# Nanobody substitutions against an immunity protein 35 domain

The target is an immunity protein 35 domain-containing protein from Streptomycetaceae.

Target sequence: MTRDEAVEAARAHLREVYGDGPPTIVMLPELSVEHDAAWAVRFDSQEHIDTGDITQAPMVRVVAVFKDGSFVGFPPSAYTTEQSKTWLATGQRPRKPF

Starting nanobody, numbered sequentially along the chain: QVQLVESGGGMVQPGGSLRLSCAASGFTFSTSSMSWVRRAPGKGPEWVSDIEHFLDYTFYADSVKGRFTISRDNAKNTLYLQMNSLKPEDTALYYCVKIGIGGGGMVFSWGQGTQVTVSS

Structure prediction before any mutation:
Amino acid sequence: MTRDEAVEAARAHLREVYGDGPPTIVMLPELSVEHDAAWAVRFDSQEHIDTGDITQAPMVRVVAVFKDGSFVGFPPSAYTTEQSKTWLATGQRPRKPF
Amino acid sequence: QVQLVESGGGMVQPGGSLRLSCAASGFTFSTSSMSWVRRAPGKGPEWVSDIEHFLDYTFYADSVKGRFTISRDNAKNTLYLQMNSLKPEDTALYYCVKIGIGGGGMVFSWGQGTQVTVSS
Repeated sequence: MTRDEAVEAARAHLREVYGDGPPTIVMLPELSVEHDAAWAVRFDSQEHIDTGDITQAPMVRVVAVFKDGSFVGFPPSAYTTEQSKTWLATGQRPRKPF
Repeated sequence: QVQLVESGGGMVQPGGSLRLSCAASGFTFSTSSMSWVRRAPGKGPEWVSDIEHFLDYTFYADSVKGRFTISRDNAKNTLYLQMNSLKPEDTALYYCVKIGIGGGGMVFSWGQGTQVTVSS
């Protein structure tokens, strides 16, 4: 799965979540990161980018896109950075969360 | 109860550097998004930078990009702001802010602030 393919899968998911806006969704391919099992696709709102006001940003600004097609969606809010890295690398969720 | 205590402010000449710290307690730091907000005299708040808990992704206001770096140490429950190439317009009270989720949106918890003064 290429970065562009992952970005388009994330965009489709975000269209279902946010519709036509507001917020106005902007994909950030250059800030998106490939992991072994998934892409961490970055996005933001144009309103946050234009104003710097965090209250105008989406609460979650990353979409996990799994290369095997098993998952496209927001990462669990309870994951730490290390749990997130393991999940994106392996597809394994933490056995003992938190 | 959330407690956020900023430190590391002070007076510095233009071009100088400071590192702000924020000691956090009363919540799970490692799964919380955090921000630095500054308020210059007579002005409203300006969101300087934030760091998401998922993969520690960061955002910077255009006015500080390339000069400021936000970071966190989950083992010490501490948020940092490294400020380089400081300018007089960076003079402000700097607040550490926890970004939480409540019923219907974001909920913010604020520290008391640490003063940064940049002058000749």

All structures and outcomes here are computed predictions, not measurements.

1. The first mutant changes Tyr57 to Phe and Phe59 to Tyr in the nanobody's CDR2. Tyr57 rests against target Arg42 and Val62, and Phe59 against target His48 and Gly52. The pair is annotated as strongly reducing predicted affinity. No reliable bound structure emerges, so neither the removed hydroxyl nor the added one can be singled out.

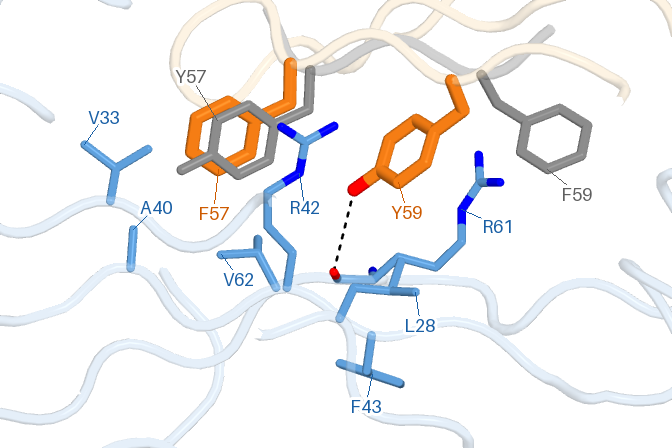
Tyr57 to Phe and Phe59 to Tyr, with old side chains gray, new ones orange, and target residues, including Arg42 and Val62, blue. The close-ups each come from a single predicted structure, whose polar contacts are dashed; some don't hold up in repeat predictions, and the text doesn't count them.

2. Phe54 to Trp and Asp56 to Asn both lie in CDR2. Phe54 touches target Val62, Pro75, Ser84, Trp87 and Leu88, while Asp56 hydrogen-bonds to target Thr81. Predicted binding surpasses that of the start, making this the current lead. Trp54 meets target Val60, Pro75 and Ser77 and hydrogen-bonds to the Pro76 backbone, while its own backbone bonds to Ser84. Asn56 only grazes Thr81, and binder Glu52 loses its contacts with target Arg61. The indole's hydrogen bond may help, although this pair cannot apportion credit.

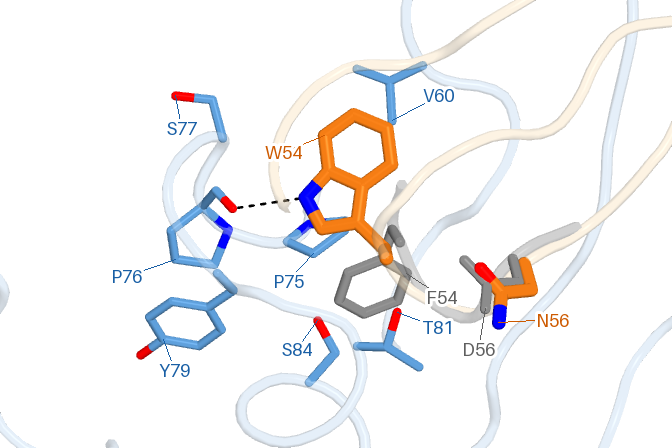
Phe54 to Trp and Asp56 to Asn, with target Pro75, Pro76 and Thr81.

3. Asp50 to Ser accompanies Phe59 to Met in CDR2. Asp50 touches target Ile54 and forms a salt bridge with Arg61, while Phe59 contacts target His48, Ile49 and Gly52. This sequence is predicted to bind far more loosely. Its placement is uncertain, but losing the charge, the ring or both could be responsible.

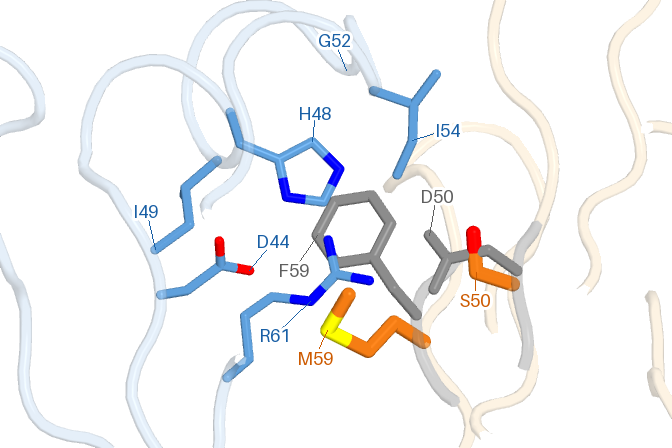
Asp50 to Ser and Phe59 to Met, with target His48, Ile54 and Arg61.

4. Asp50 to Met alone replaces the partner of target Arg61. The way I see it, this is a large loss for predicted binding. No dependable complex is modelled. Methionine cannot pair with arginine's positive charge, which suggests that the salt bridge matters.

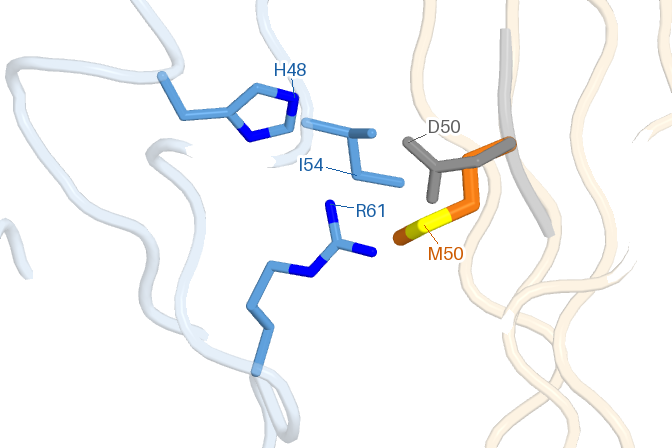
Asp50 to Met, overlaid on the current lead's pose beside target Ile54 and Arg61.

5. Tyr57 to Pro in CDR2 comes with Gly105 to Glu in CDR3. Tyr57 contacts target Arg42 and Val62, and Gly105 brushes target Met59. The prediction classifies this mutant as strongly affinity-reducing. Its contacts are unresolved. Proline removes an aromatic surface and restricts the backbone, while glutamate adds bulk and charge, and either could disturb the fit.

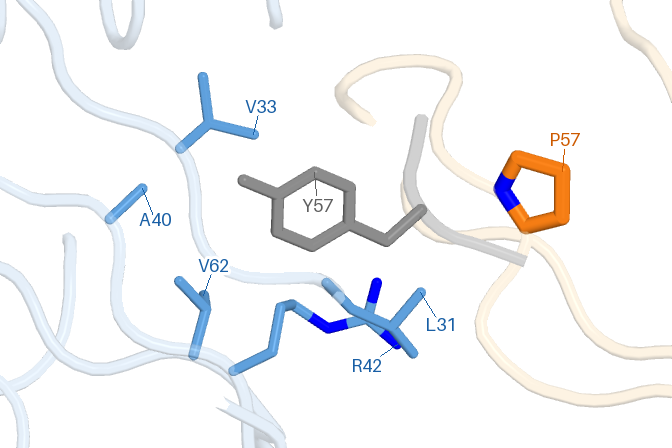
Tyr57 to Pro, overlaid on the current lead's pose beside target Arg42 and Val62.

6. Asp50 to Trp and His53 to Thr alter CDR2. Asp50 pairs with target Arg61, and His53 hydrogen-bonds to the target's Ser77 backbone and, through its own backbone, to Thr81. Predicted recognition of the target is much poorer. No clear binding mode appears. The result again fits a need for Asp50, though the histidine substitution may contribute.

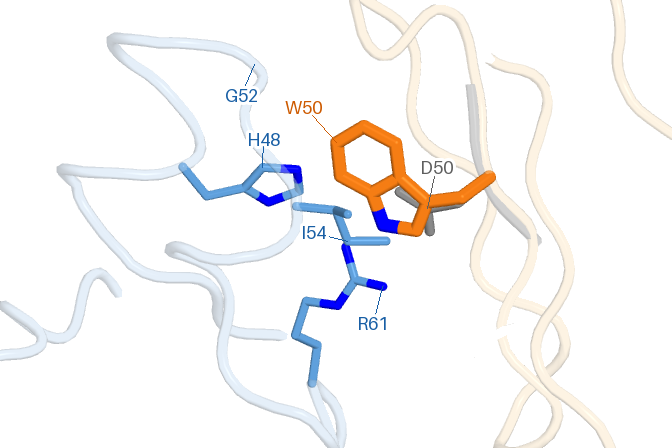
Asp50 to Trp, overlaid on the current lead's pose beside target His48, Ile54 and Arg61.

7. Phe108 to Val shrinks a CDR3 residue lying against target Ile54 and Thr55. The computed annotation is strongly affinity-reducing. The nanobody cannot be placed reliably. Valine is still hydrophobic, so the ring's reach and breadth are probably what is missing.

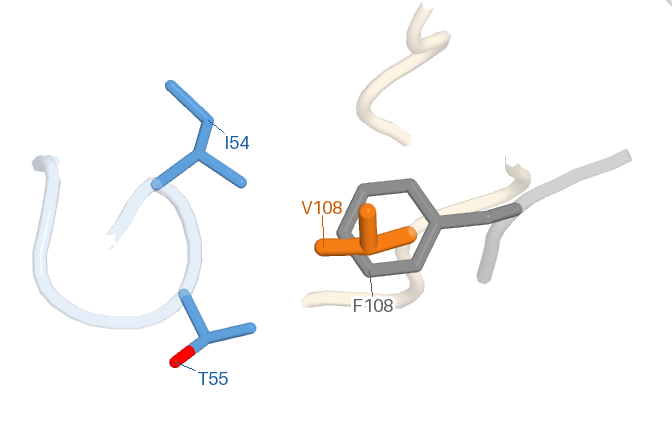
Phe108 to Val, with target Ile54 and Thr55.

8. Trp54 to Phe keeps Asn56 but removes the indole that touches target Val60, Pro75 and Ser77 and bonds to Pro76. Predicted binding trails that of the current lead. Phe54 settles against target Val62, Pro75, Ser84 and Leu88, and binder Glu52 gains salt bridges to target Arg42 and Arg61 without making up the difference. This isolates a benefit from Trp54, plausibly because phenylalanine has no ring NH to donate a hydrogen bond.

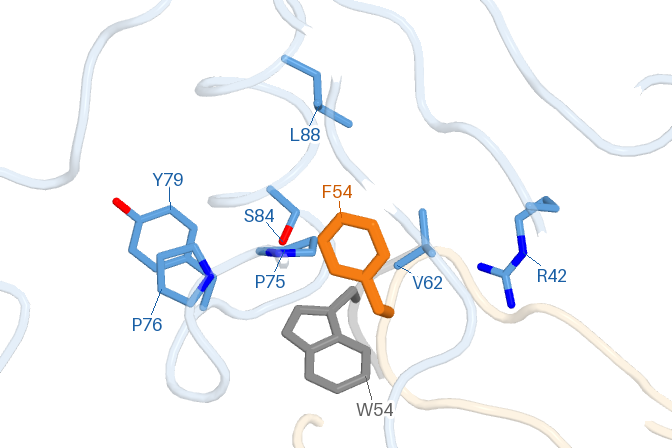
Trp54 to Phe, with target Val62, Pro75, Pro76 and Ser84.

9. Ile99 to Thr and Ile101 to Pro change CDR3 residues touching target Ile54 and Met59, respectively. The sequence containing both is expected to bind much more loosely. With no trustworthy structure, reduced hydrophobic contact and a loop distorted by proline both remain possible causes.

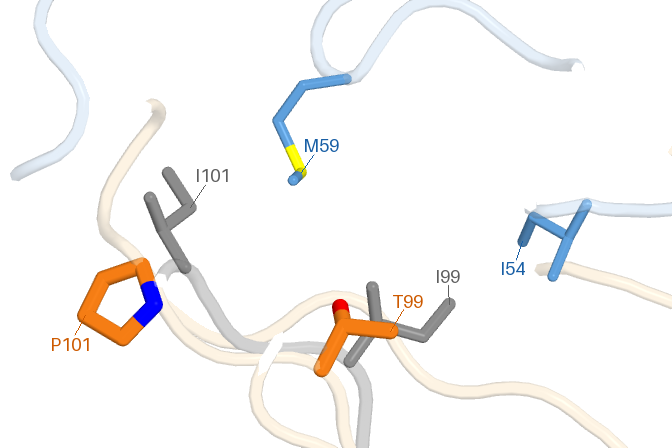
Ile99 to Thr and Ile101 to Pro, overlaid on the current lead's pose beside target Ile54 and Met59.

10. Phe59 to Asn replaces the ring lying against target His48, Ile49 and Gly52. I read the prediction as a large loss for binding. The model finds no convincing arrangement. A small polar amide probably cannot cover this patch as an aromatic ring does.

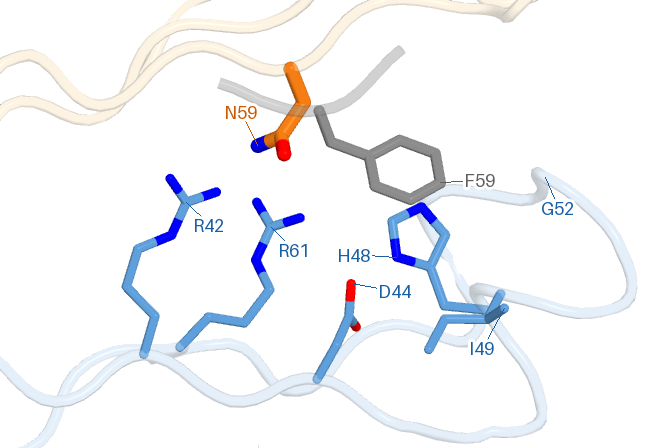
Phe59 to Asn, with target His48, Ile49 and Gly52.

11. Thr31 to Leu in CDR1 joins Ile101 to Val in CDR3. Thr31 touches target Ala78, and Ile101 touches target Met59. The mutant's computed classification is strongly affinity-reducing. There are no reliable contacts to explain it, though leucine might crowd the target loop or valine might fall short of Met59.

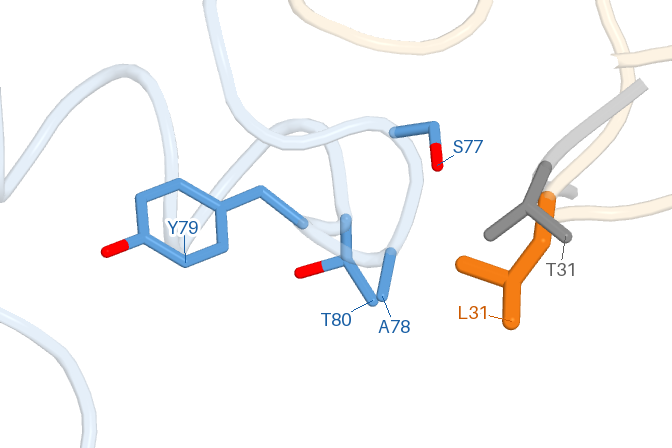
Thr31 to Leu, with target Ala78 and Thr80.

12. Tyr57 to Trp is paired with Phe59 to Tyr. Tyr57 sits against target Arg42 and Val62, and Phe59 against target His48, Ile49 and Gly52. Predicted recognition is far better, and this mutant becomes the current lead. Trp57 keeps the tyrosine's partners and adds target Val33, Ala40 and Val41, while Tyr59 retains only His48. The binder's Thr58 backbone gains a hydrogen bond to target Arg42, and Trp54 now leans on target Ser84. The larger indole plausibly covers the target's strands more fully, though either substitution could contribute.

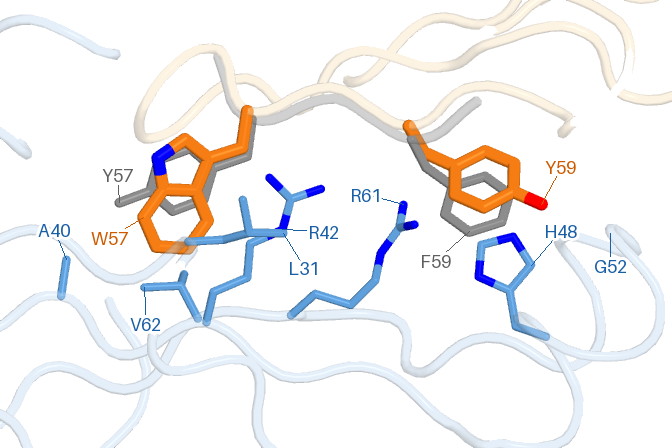
Tyr57 to Trp and Phe59 to Tyr, with target Ala40, Arg42, His48 and Val62.

13. Leu55 to Tyr in CDR2 accompanies Phe108 to Asn in CDR3. Leu55 contacts Lys85 and Leu88 on a target helix, and Phe108 covers target Ile54 and Thr55. The pair is annotated as sharply lowering predicted affinity. Its bound geometry is uncertain. Losing the Phe108 ring could suffice, as with valine, so Tyr55 cannot be judged separately.

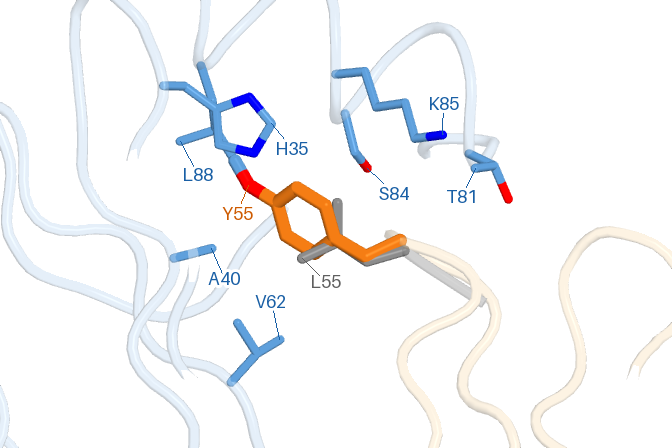
Leu55 to Tyr, with target Ser84, Lys85 and Leu88.

14. Ser30 to His in CDR1 comes with Trp57 to Leu. Ser30 skims target Thr80, whereas Trp57 spans target Val33, Ala40, Val41, Arg42 and Val62. Modelled binding falls far behind that of the current lead. No credible complex results. Losing the broad indole seems the likelier cause, but His30 is not tested alone.

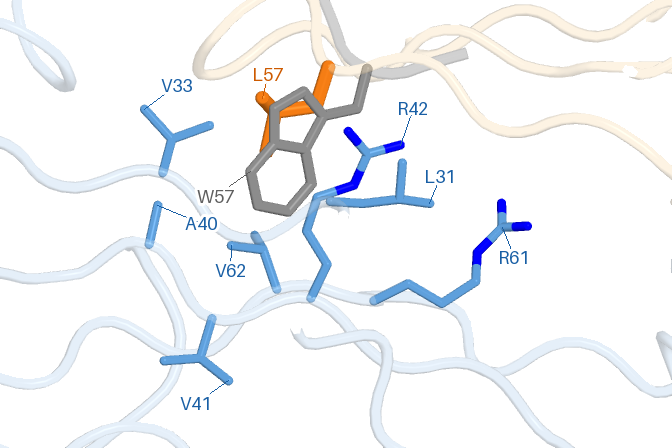
Trp57 to Leu, with target Val33, Ala40, Arg42 and Val62.

15. Trp57 to Tyr restores the original residue over that same patch while keeping Tyr59. This sequence is predicted to bind far less tightly. Tyr57 reaches target Val33, Ala40, Arg42 and Val62 but misses Val41. Packing is also lost between binder Asp50 and target Ile54, and between binder Trp54 and target Ser84. This isolates Trp57 as important to the gain in mutant 12, perhaps because it helps seat the whole loop.

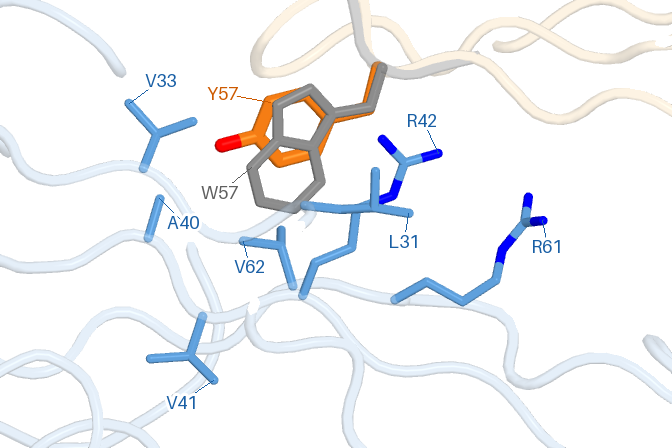
Trp57 to Tyr, with target Val33, Val41, Arg42 and Val62.

16. Trp57 to Tyr now comes with Thr58 to Ser, also in CDR2. Trp57 covers the target's strands, and the Thr58 backbone bonds to target Arg42. As I see it, this is a large predicted loss for binding. Tyr57 touches only target Leu31 and Arg42, Ser58 makes no lasting contact, and Tyr59 shifts from target His48 to Arg61. The missing indole could account for the loss, leaving serine's effect unclear.

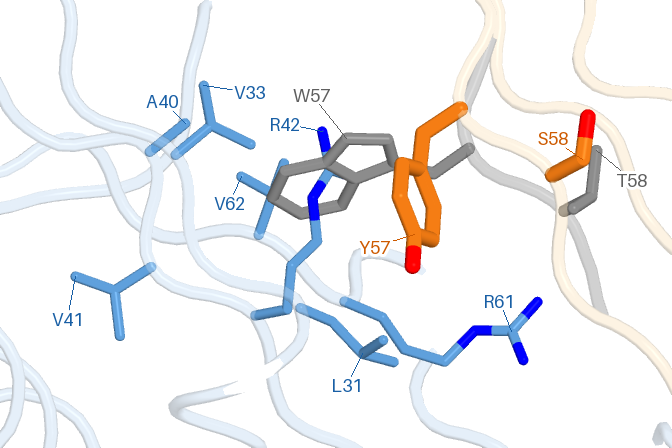
Trp57 to Tyr and Thr58 to Ser, with target Leu31, Arg42 and Arg61.

17. Trp54 to Gln and Leu55 to Ile alter neighbouring CDR2 residues. Trp54 contacts target Val60, Pro75, Ser77 and Ser84 and bonds to Pro76, while Leu55 meets target Lys85 and Leu88. The prediction classes this mutant as strongly affinity-reducing. Its position on the target is unresolved. Glutamine can donate a hydrogen bond but lacks the indole's surface, and isoleucine's branching may also fit poorly.

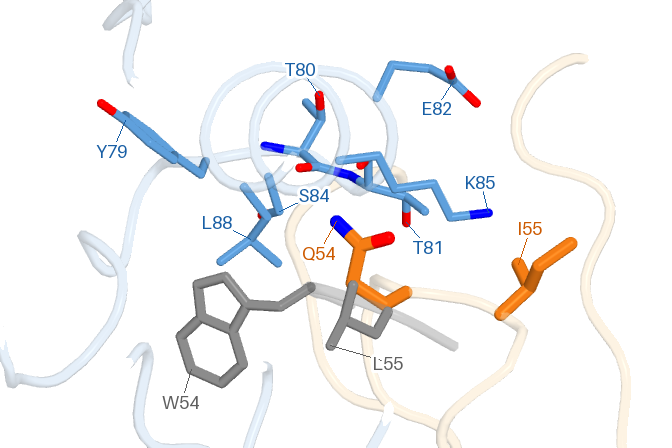
Trp54 to Gln and Leu55 to Ile, overlaid on the current lead's pose beside target Ser84, Lys85 and Leu88.

18. Ser33 to Asn changes a CDR1 residue with no consistent target contact. Predicted recognition is better, and this mutant becomes the current lead. Asn33 only just reaches target Met59, and binder Trp54 stops packing against target Ser84. These contacts do not explain the gain.

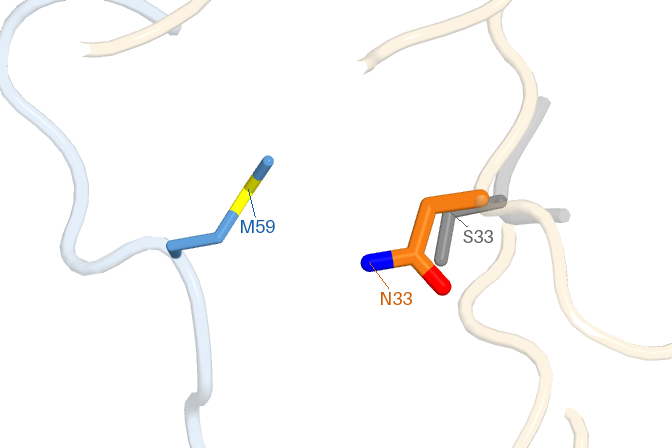
Ser33 to Asn, with target Met59.

Mutant 18 is the best design overall, with a confidently modelled interface and far better predicted binding than the start. It carries Ser33 to Asn, Phe54 to Trp, Asp56 to Asn, Tyr57 to Trp and Phe59 to Tyr.

Final sequence: QVQLVESGGGMVQPGGSLRLSCAASGFTFSTSNMSWVRRAPGKGPEWVSDIEHWLNWTYYADSVKGRFTISRDNAKNTLYLQMNSLKPEDTALYYCVKIGIGGGGMVFSWGQGTQVTVSS

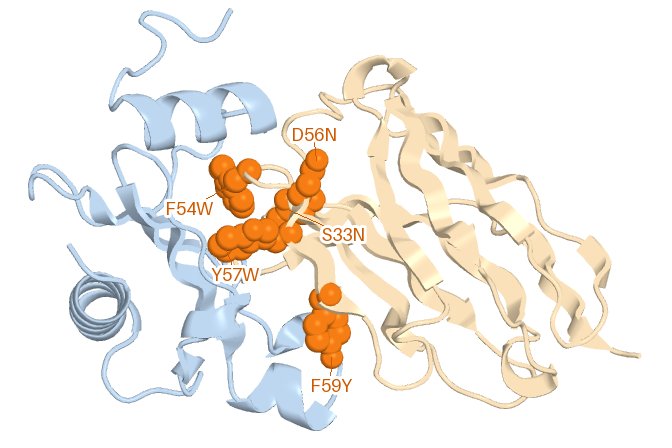
The final complex, with the target pale blue, the binder pale orange and side chains that differ from the start as orange spheres.

The predictions favor a binder whose CDR2 presents large aromatic side chains. Trp57 covers the target's strands around Ala40, Val41 and Val62, and Trp54 combines packing with a hydrogen bond to the target's Pro76 backbone. Single reversions support both. Binder position 59 suits an aromatic ring against target His48, position 50 an aspartate opposite target Arg61, and position 108 a phenylalanine over target Ile54 and Thr55. Asparagine is favored over serine at binder position 33, for unclear reasons.

Support is weaker for binder Asn56 and Tyr59, which arrive alongside other substitutions, and for Thr31, Leu55, Ile99 and Ile101, which are changed only in double mutants. The clearest things to avoid, according to the predictions, are removing the binder's negative charge at position 50 and replacing its aromatics at 54, 57, 59 or 108 with markedly smaller side chains.